Reading an antibody interface on a 2'-5' RNA ligase family protein

The starting design is an antibody Fv that reaches with both chains across a 2'-5' RNA ligase family protein from the Rhizobium/Agrobacterium group.

Target: MTARLAENDIEPFDRLREAHFPPDRNVLCAHLTMFHRLPGEYSERIIERLERVTDGYGVVAAEVSGLRHLGGGVAYSVLSPPLQEIHARLRAEFLTWLGPQDRQTWQPHITIQNKVSTSKADALYHELSQSFQAHSIQILGLDLWDYLGGPWRHAKFAPFHGIDQPAAATP

Starting design: VH: QVQLQQSGAELVKPGASVKISCKASGYTSNLYFMNWVKQRPGKGLEWIGQINYDTGETNYNGKFKGKATLTADKSSSTAYMQFSSLTSEDSAVYFCARPDIDDDDEEEYWGQGTTLTVSS VL: DIQMTQTTSSLSASLGDRVSISCRASQDIFGWLNWYQQKPDGTVKLLIHYASRLDSGVPSRFSGSGFGTDYSLTITNLEQEDIATYFCQQVLGNTFTFGAGTKLEIK

All structures and binding effects here, however plausible, are computed rather than measured. Numbering is sequential along each chain.

The acidic CDR-H3 loop, heavy-chain Asp102 to Glu107, forms salt bridges with target Arg17, Arg25, Arg37 and Lys115, while CDR-H1 lies beside target Leu70. In CDR-L1, light-chain Phe30 and Trp32 rest against the target's surface around Trp97. Each variant is made from, and compared with, the best design so far.

How does heavy-chain p.Asp104Glu with light-chain p.Phe30Leu/p.Tyr50Ser affect complex formation? It is predicted to be disfavoured, so the start stays. The longer Glu104 keeps the salt bridge to target Arg17 and reaches Leu28. However, Leu30 loses target Thr96, and Ser50 in CDR-L2 loses target Pro39 while gaining a hydrogen bond to Arg37. Removing two aromatic rings may cost more than the new contacts repay.

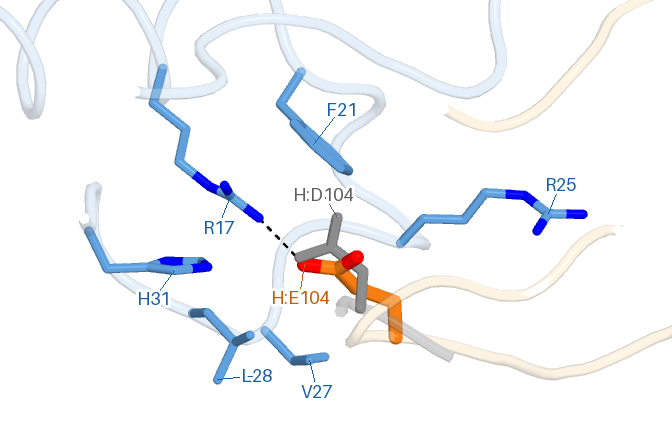
Heavy-chain p.Asp104Glu, old side chain gray and new orange, with target Arg17, Phe21 and Leu28 in blue. These views use one predicted model apiece and draw its polar contacts as dashes; the text follows the consensus of the predictions, so the two can differ.

Is heavy-chain p.Glu57Ser with light-chain p.Trp32Glu/p.Arg53Tyr a gain, a loss or neutral for binding? A large predicted loss, and it is discarded. The variant cannot be placed reliably, leaving only the old contacts as clues. Trp32 lay against target Arg37, Leu98 and Gly99 and hydrogen-bonded to the Trp97 backbone. Glutamate offers neither the ring nor the donor, making it the likeliest culprit.

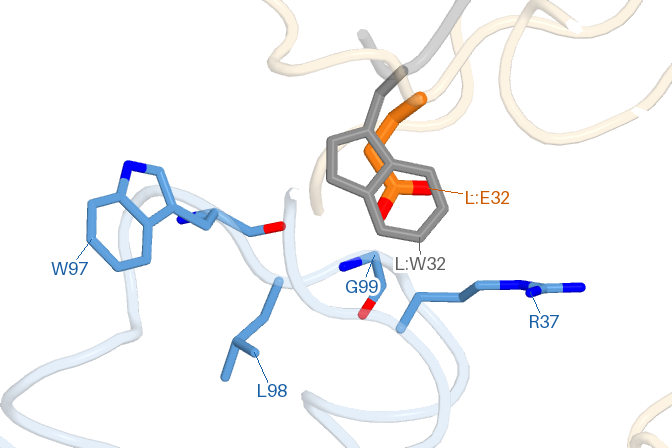
Light-chain p.Trp32Glu with target Arg37, Trp97, Leu98 and Gly99.

Does heavy-chain p.Ser29Asn/p.Asp104Tyr with light-chain p.Arg53Glu count as affinity-enhancing, affinity-reducing or affinity-neutral? Roughly affinity-neutral, as modelled, so the start remains. In CDR-L2, Glu53 replaces a positive charge near target Arg37 with a salt bridge. Meanwhile Tyr104 gives up target Arg17, and bridges to target Arg68 and Lys115 disappear elsewhere. These effects may cancel.

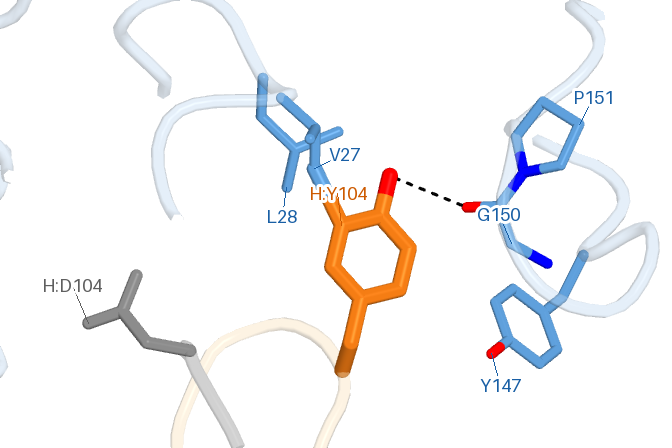
Heavy-chain p.Asp104Tyr near target Val27, Leu28 and Tyr147, with the old binder laid onto the new pose.

Can heavy-chain p.Asn30Tyr with light-chain p.Arg53Glu/p.Phe96His be regarded as beneficial for engaging the target? Yes, it is predicted to be beneficial, and it becomes the best design so far. Tyr30 keeps the backbone hydrogen bond with target Leu70 and extends onto Gly71. Glu53 again pairs with target Arg37, while His96 in CDR-L3 touches target Pro100 as phenylalanine did. Broader packing and relief of repulsion may both contribute.

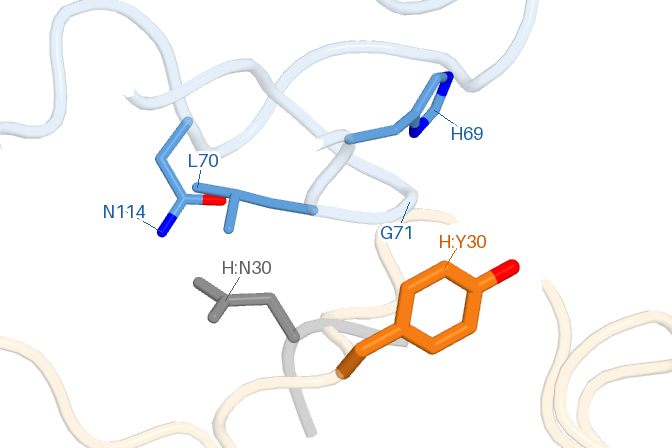
Heavy-chain p.Asn30Tyr with target His69, Leu70 and Gly71.

What does heavy-chain p.Asp105Lys with light-chain p.Phe30Gly/p.Trp32Asp do to complex formation? It is predicted to be strongly disfavoured, with no dependable bound arrangement, and the variant is dropped. Lysine reverses a charge that paired with target Arg25 and Lys115. CDR-L1 also loses the rings covering target Tyr42 and Thr96 to Pro100. Any of these changes could be responsible.

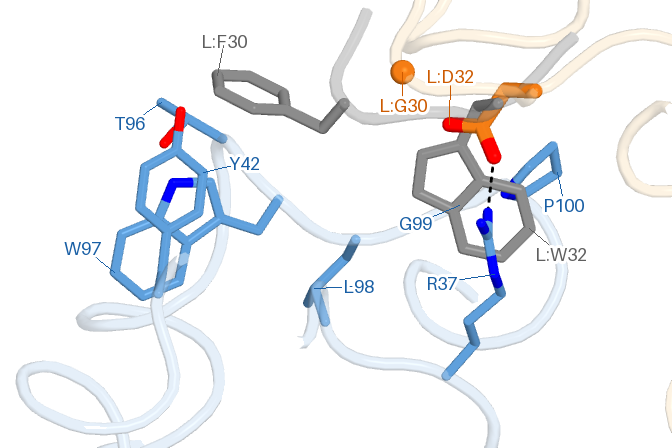
Light-chain p.Phe30Gly/p.Trp32Asp with target Arg37, Tyr42, Trp97 and Leu98.

Would you label heavy-chain p.Asp54Asn/p.Ile101Leu with light-chain p.Tyr50Trp a gain, a loss or neutral? A predicted loss, so it is not kept. Uncharged Asn54 in CDR-H2 surrenders the salt bridge to target Arg68 and the hydrogen bond to Gln107. Leu101 settles against target Gln101, but the bulkier Trp50 finds no new partner. Heavy-chain Asp105 and light-chain Glu53 also lose bridges, suggesting poorer charge pairing as the cause.

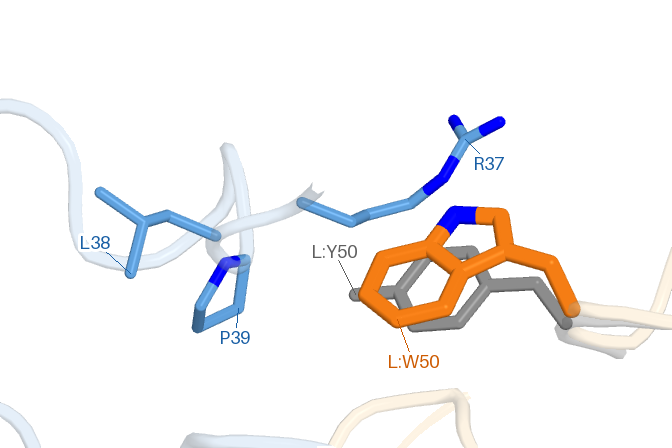
Light-chain p.Tyr50Trp with target Arg37, Leu38 and Pro39.

Does heavy-chain p.Tyr27Asn/p.Tyr32Thr with light-chain p.Asp28Glu enhance affinity, reduce it or leave it alone? Predicted affinity is about the same, and nothing is carried forward. Asn27 stays against target Lys115 and Val116, losing Ser117 but hydrogen-bonding to the Lys115 backbone. The other two positions scarcely reach the target either way. Heavy-chain Asp103 loses its hydrogen bonds to target His31 and Thr33, without evident net cost.

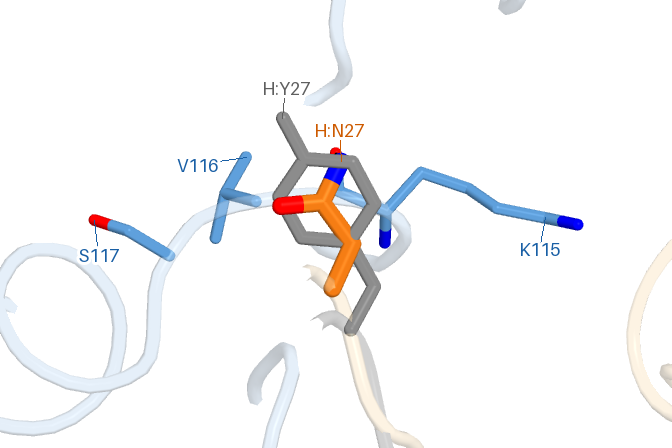
Heavy-chain p.Tyr27Asn with target Lys115, Val116 and Ser117.

Is heavy-chain p.Leu31Glu/p.Pro99Ala with light-chain p.Val91Thr beneficial for engagement? Yes, the predicted benefit is large, and this becomes the best design so far. Glu31 still leans on target Leu70, exchanging contact with His109 for a hydrogen bond to Asn114. Nearby, heavy-chain Tyr27 gains hydrogen bonds to target Asn114 and the Lys115 backbone. A better-seated CDR-H1 is one plausible reason. Position 99 still makes no lasting contact and Thr91 retains target Pro100, so contacts do not reveal their share.

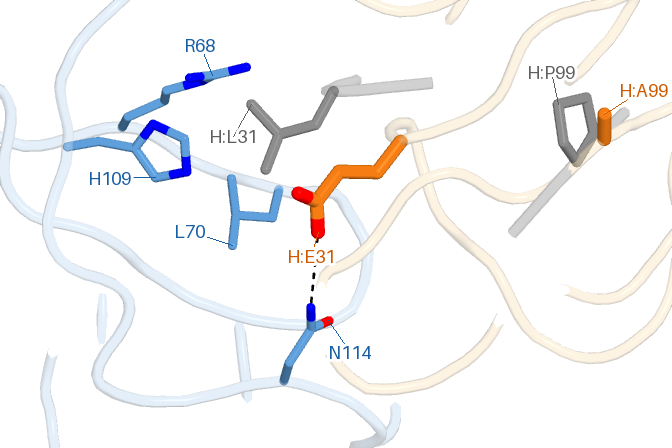
Heavy-chain p.Leu31Glu/p.Pro99Ala with target Leu70, His109 and Asn114.

How does complex formation respond to heavy-chain p.Ser29Asn/p.Tyr30Asn with light-chain p.His96Phe? It is predicted to be disfavoured, and the variant is set aside. Asn30 retains the backbone hydrogen bond but loses the ring's packing along target His69, Leu70 and Gly71, and heavy-chain Tyr27 loses its new hydrogen bonds. Contacts at the other substituted positions are unchanged, which points tentatively to Tyr30.

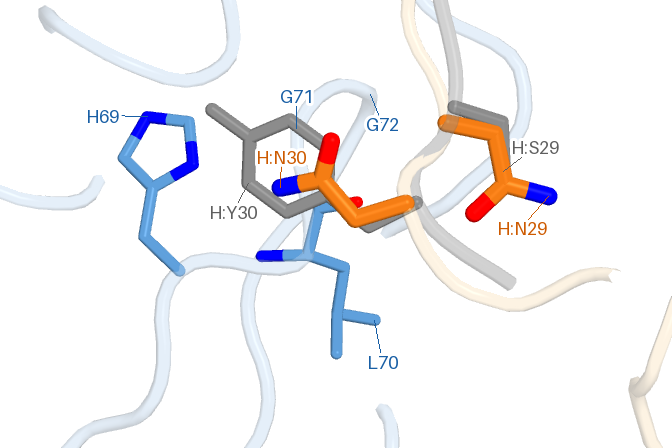
Heavy-chain p.Ser29Asn/p.Tyr30Asn with target His69 to Gly72.

Is heavy-chain p.Ser29Tyr/p.Tyr30Leu with light-chain p.Phe30Glu a gain, a loss or neutral? A large computed loss, so it is rejected. Tyr29 reaches target Asn114, but heavy-chain Leu30 misses target His69, and heavy-chain Tyr27 again loses its hydrogen bonds. Light-chain Glu30 hydrogen-bonds to target Tyr42 but loses Thr96. A charge probably suits the target's aromatic Tyr42 and Trp97 less than a ring does.

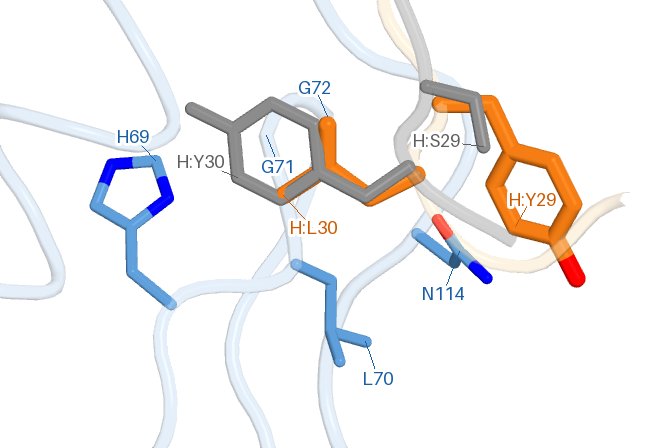
Heavy-chain p.Ser29Tyr/p.Tyr30Leu with target His69, Leu70 and Asn114.

How would you categorise the effect of heavy-chain p.Thr28Tyr/p.Ile101Pro/p.Asp104Glu on affinity? Affinity-reducing, by prediction, and it is not adopted. Tyr28 loses threonine's hydrogen bond to target Thr118. Pro101, which has no backbone NH, loses the backbone hydrogen bond to target Gln101. These losses may outweigh the packing Glu104 adds against target Phe21 and Leu28.

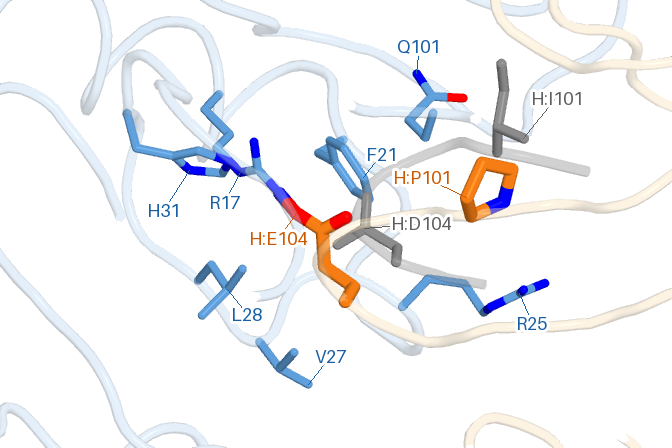
Heavy-chain p.Ile101Pro/p.Asp104Glu with target Arg17, Phe21, Leu28 and Gln101.

Can heavy-chain p.Ser29Asn/p.Phe33Pro/p.Asp103Gly be considered beneficial? No, it is predicted to be severely detrimental, and it is discarded. Phe33 covered target Pro100, Gln101 and Gln104, whereas proline only grazes Gln104. Gly103 has no side chain to hydrogen-bond with target His31 and His36. A new bond from Asn29 to target Asn114 apparently cannot compensate, and proline and glycine may also reshape their loops.

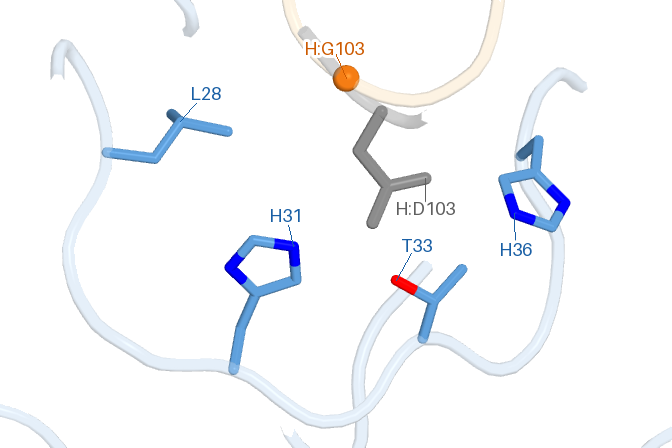
Heavy-chain p.Asp103Gly with target His31, Thr33 and His36.

What happens to complex formation with heavy-chain p.Tyr30His/p.Glu57Asp and light-chain p.His49Gly? It is predicted to be disfavoured, so none is retained. The smaller His30 ring no longer covers target His69. In CDR-H2, Asp57 keeps the charge but loses the hydrogen bonds to target Thr105, probably for lack of reach. Framework His49 only brushed target Arg37, so contacts say little about its removal.

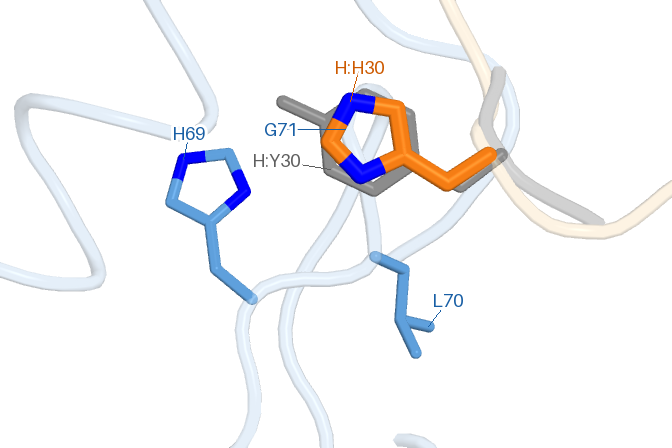
Heavy-chain p.Tyr30His with target His69, Leu70 and Gly71.

Does heavy-chain p.Thr55Arg/p.Glu57Asp/p.Ile101Arg bring a gain, a loss or no change in binding? A predicted loss, and it is left behind. Arg55 hydrogen-bonds to target Gln104 and the Thr105 backbone, but Asp57 lets go of those same residues. Arg101 keeps its backbone bond to target Gln101 without isoleucine's packing, and heavy-chain Tyr27 loses hydrogen bonds. Arg55 seems to replace only part of what is lost.

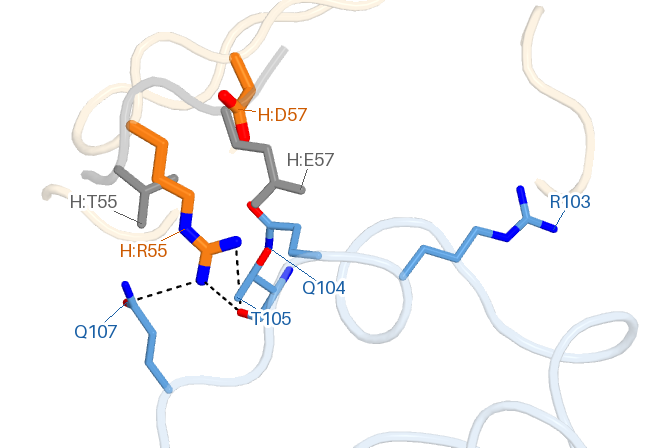
Heavy-chain p.Thr55Arg/p.Glu57Asp with target Gln104, Thr105 and Gln107.

The best design overall carries heavy-chain p.Asn30Tyr/p.Leu31Glu/p.Pro99Ala and light-chain p.Arg53Glu/p.Val91Thr/p.Phe96His. It is predicted to bind far better than the start, with a confidently modelled interface.

Final design: VH: QVQLQQSGAELVKPGASVKISCKASGYTSYEYFMNWVKQRPGKGLEWIGQINYDTGETNYNGKFKGKATLTADKSSSTAYMQFSSLTSEDSAVYFCARADIDDDDEEEYWGQGTTLTVSS VL: DIQMTQTTSSLSASLGDRVSISCRASQDIFGWLNWYQQKPDGTVKLLIHYASELDSGVPSRFSGSGFGTDYSLTITNLEQEDIATYFCQQTLGNTHTFGAGTKLEIK

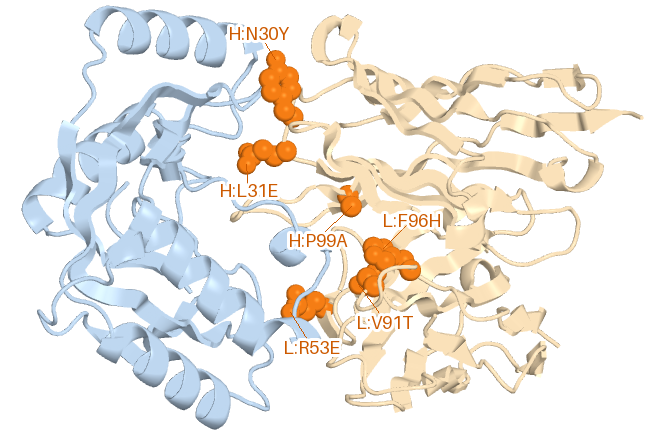
The whole final complex, target pale blue and binder pale orange, with side chains that differ from the start as orange spheres.

Against this target, the predictions favour acids facing its basic residues: heavy-chain Asp54 at target Arg68, heavy-chain Asp102 and Asp105 at target Lys115, and heavy-chain Glu106 and light-chain Glu53 at target Arg37. Heavy-chain Asp104 pairs with target Arg17, although one variant loses that bridge without net harm.

They also favour aromatic rings at light-chain Phe30 and Trp32 around target Trp97, heavy-chain Phe33 over target Pro100, and heavy-chain Tyr30 along target His69 to Gly71. Hydrogen-bonding side chains at heavy-chain Thr28, Glu31, Glu57 and Asp103, with nonpolar Ile101 against target Gln101, complete the fit.

The predictions discourage shrinking or charging those rings, shortening heavy-chain Glu57, reversing an acid's charge in CDR-H3, and putting proline or glycine at contacting loop positions. Because substitutions always come in groups here, each single-position preference remains an inference.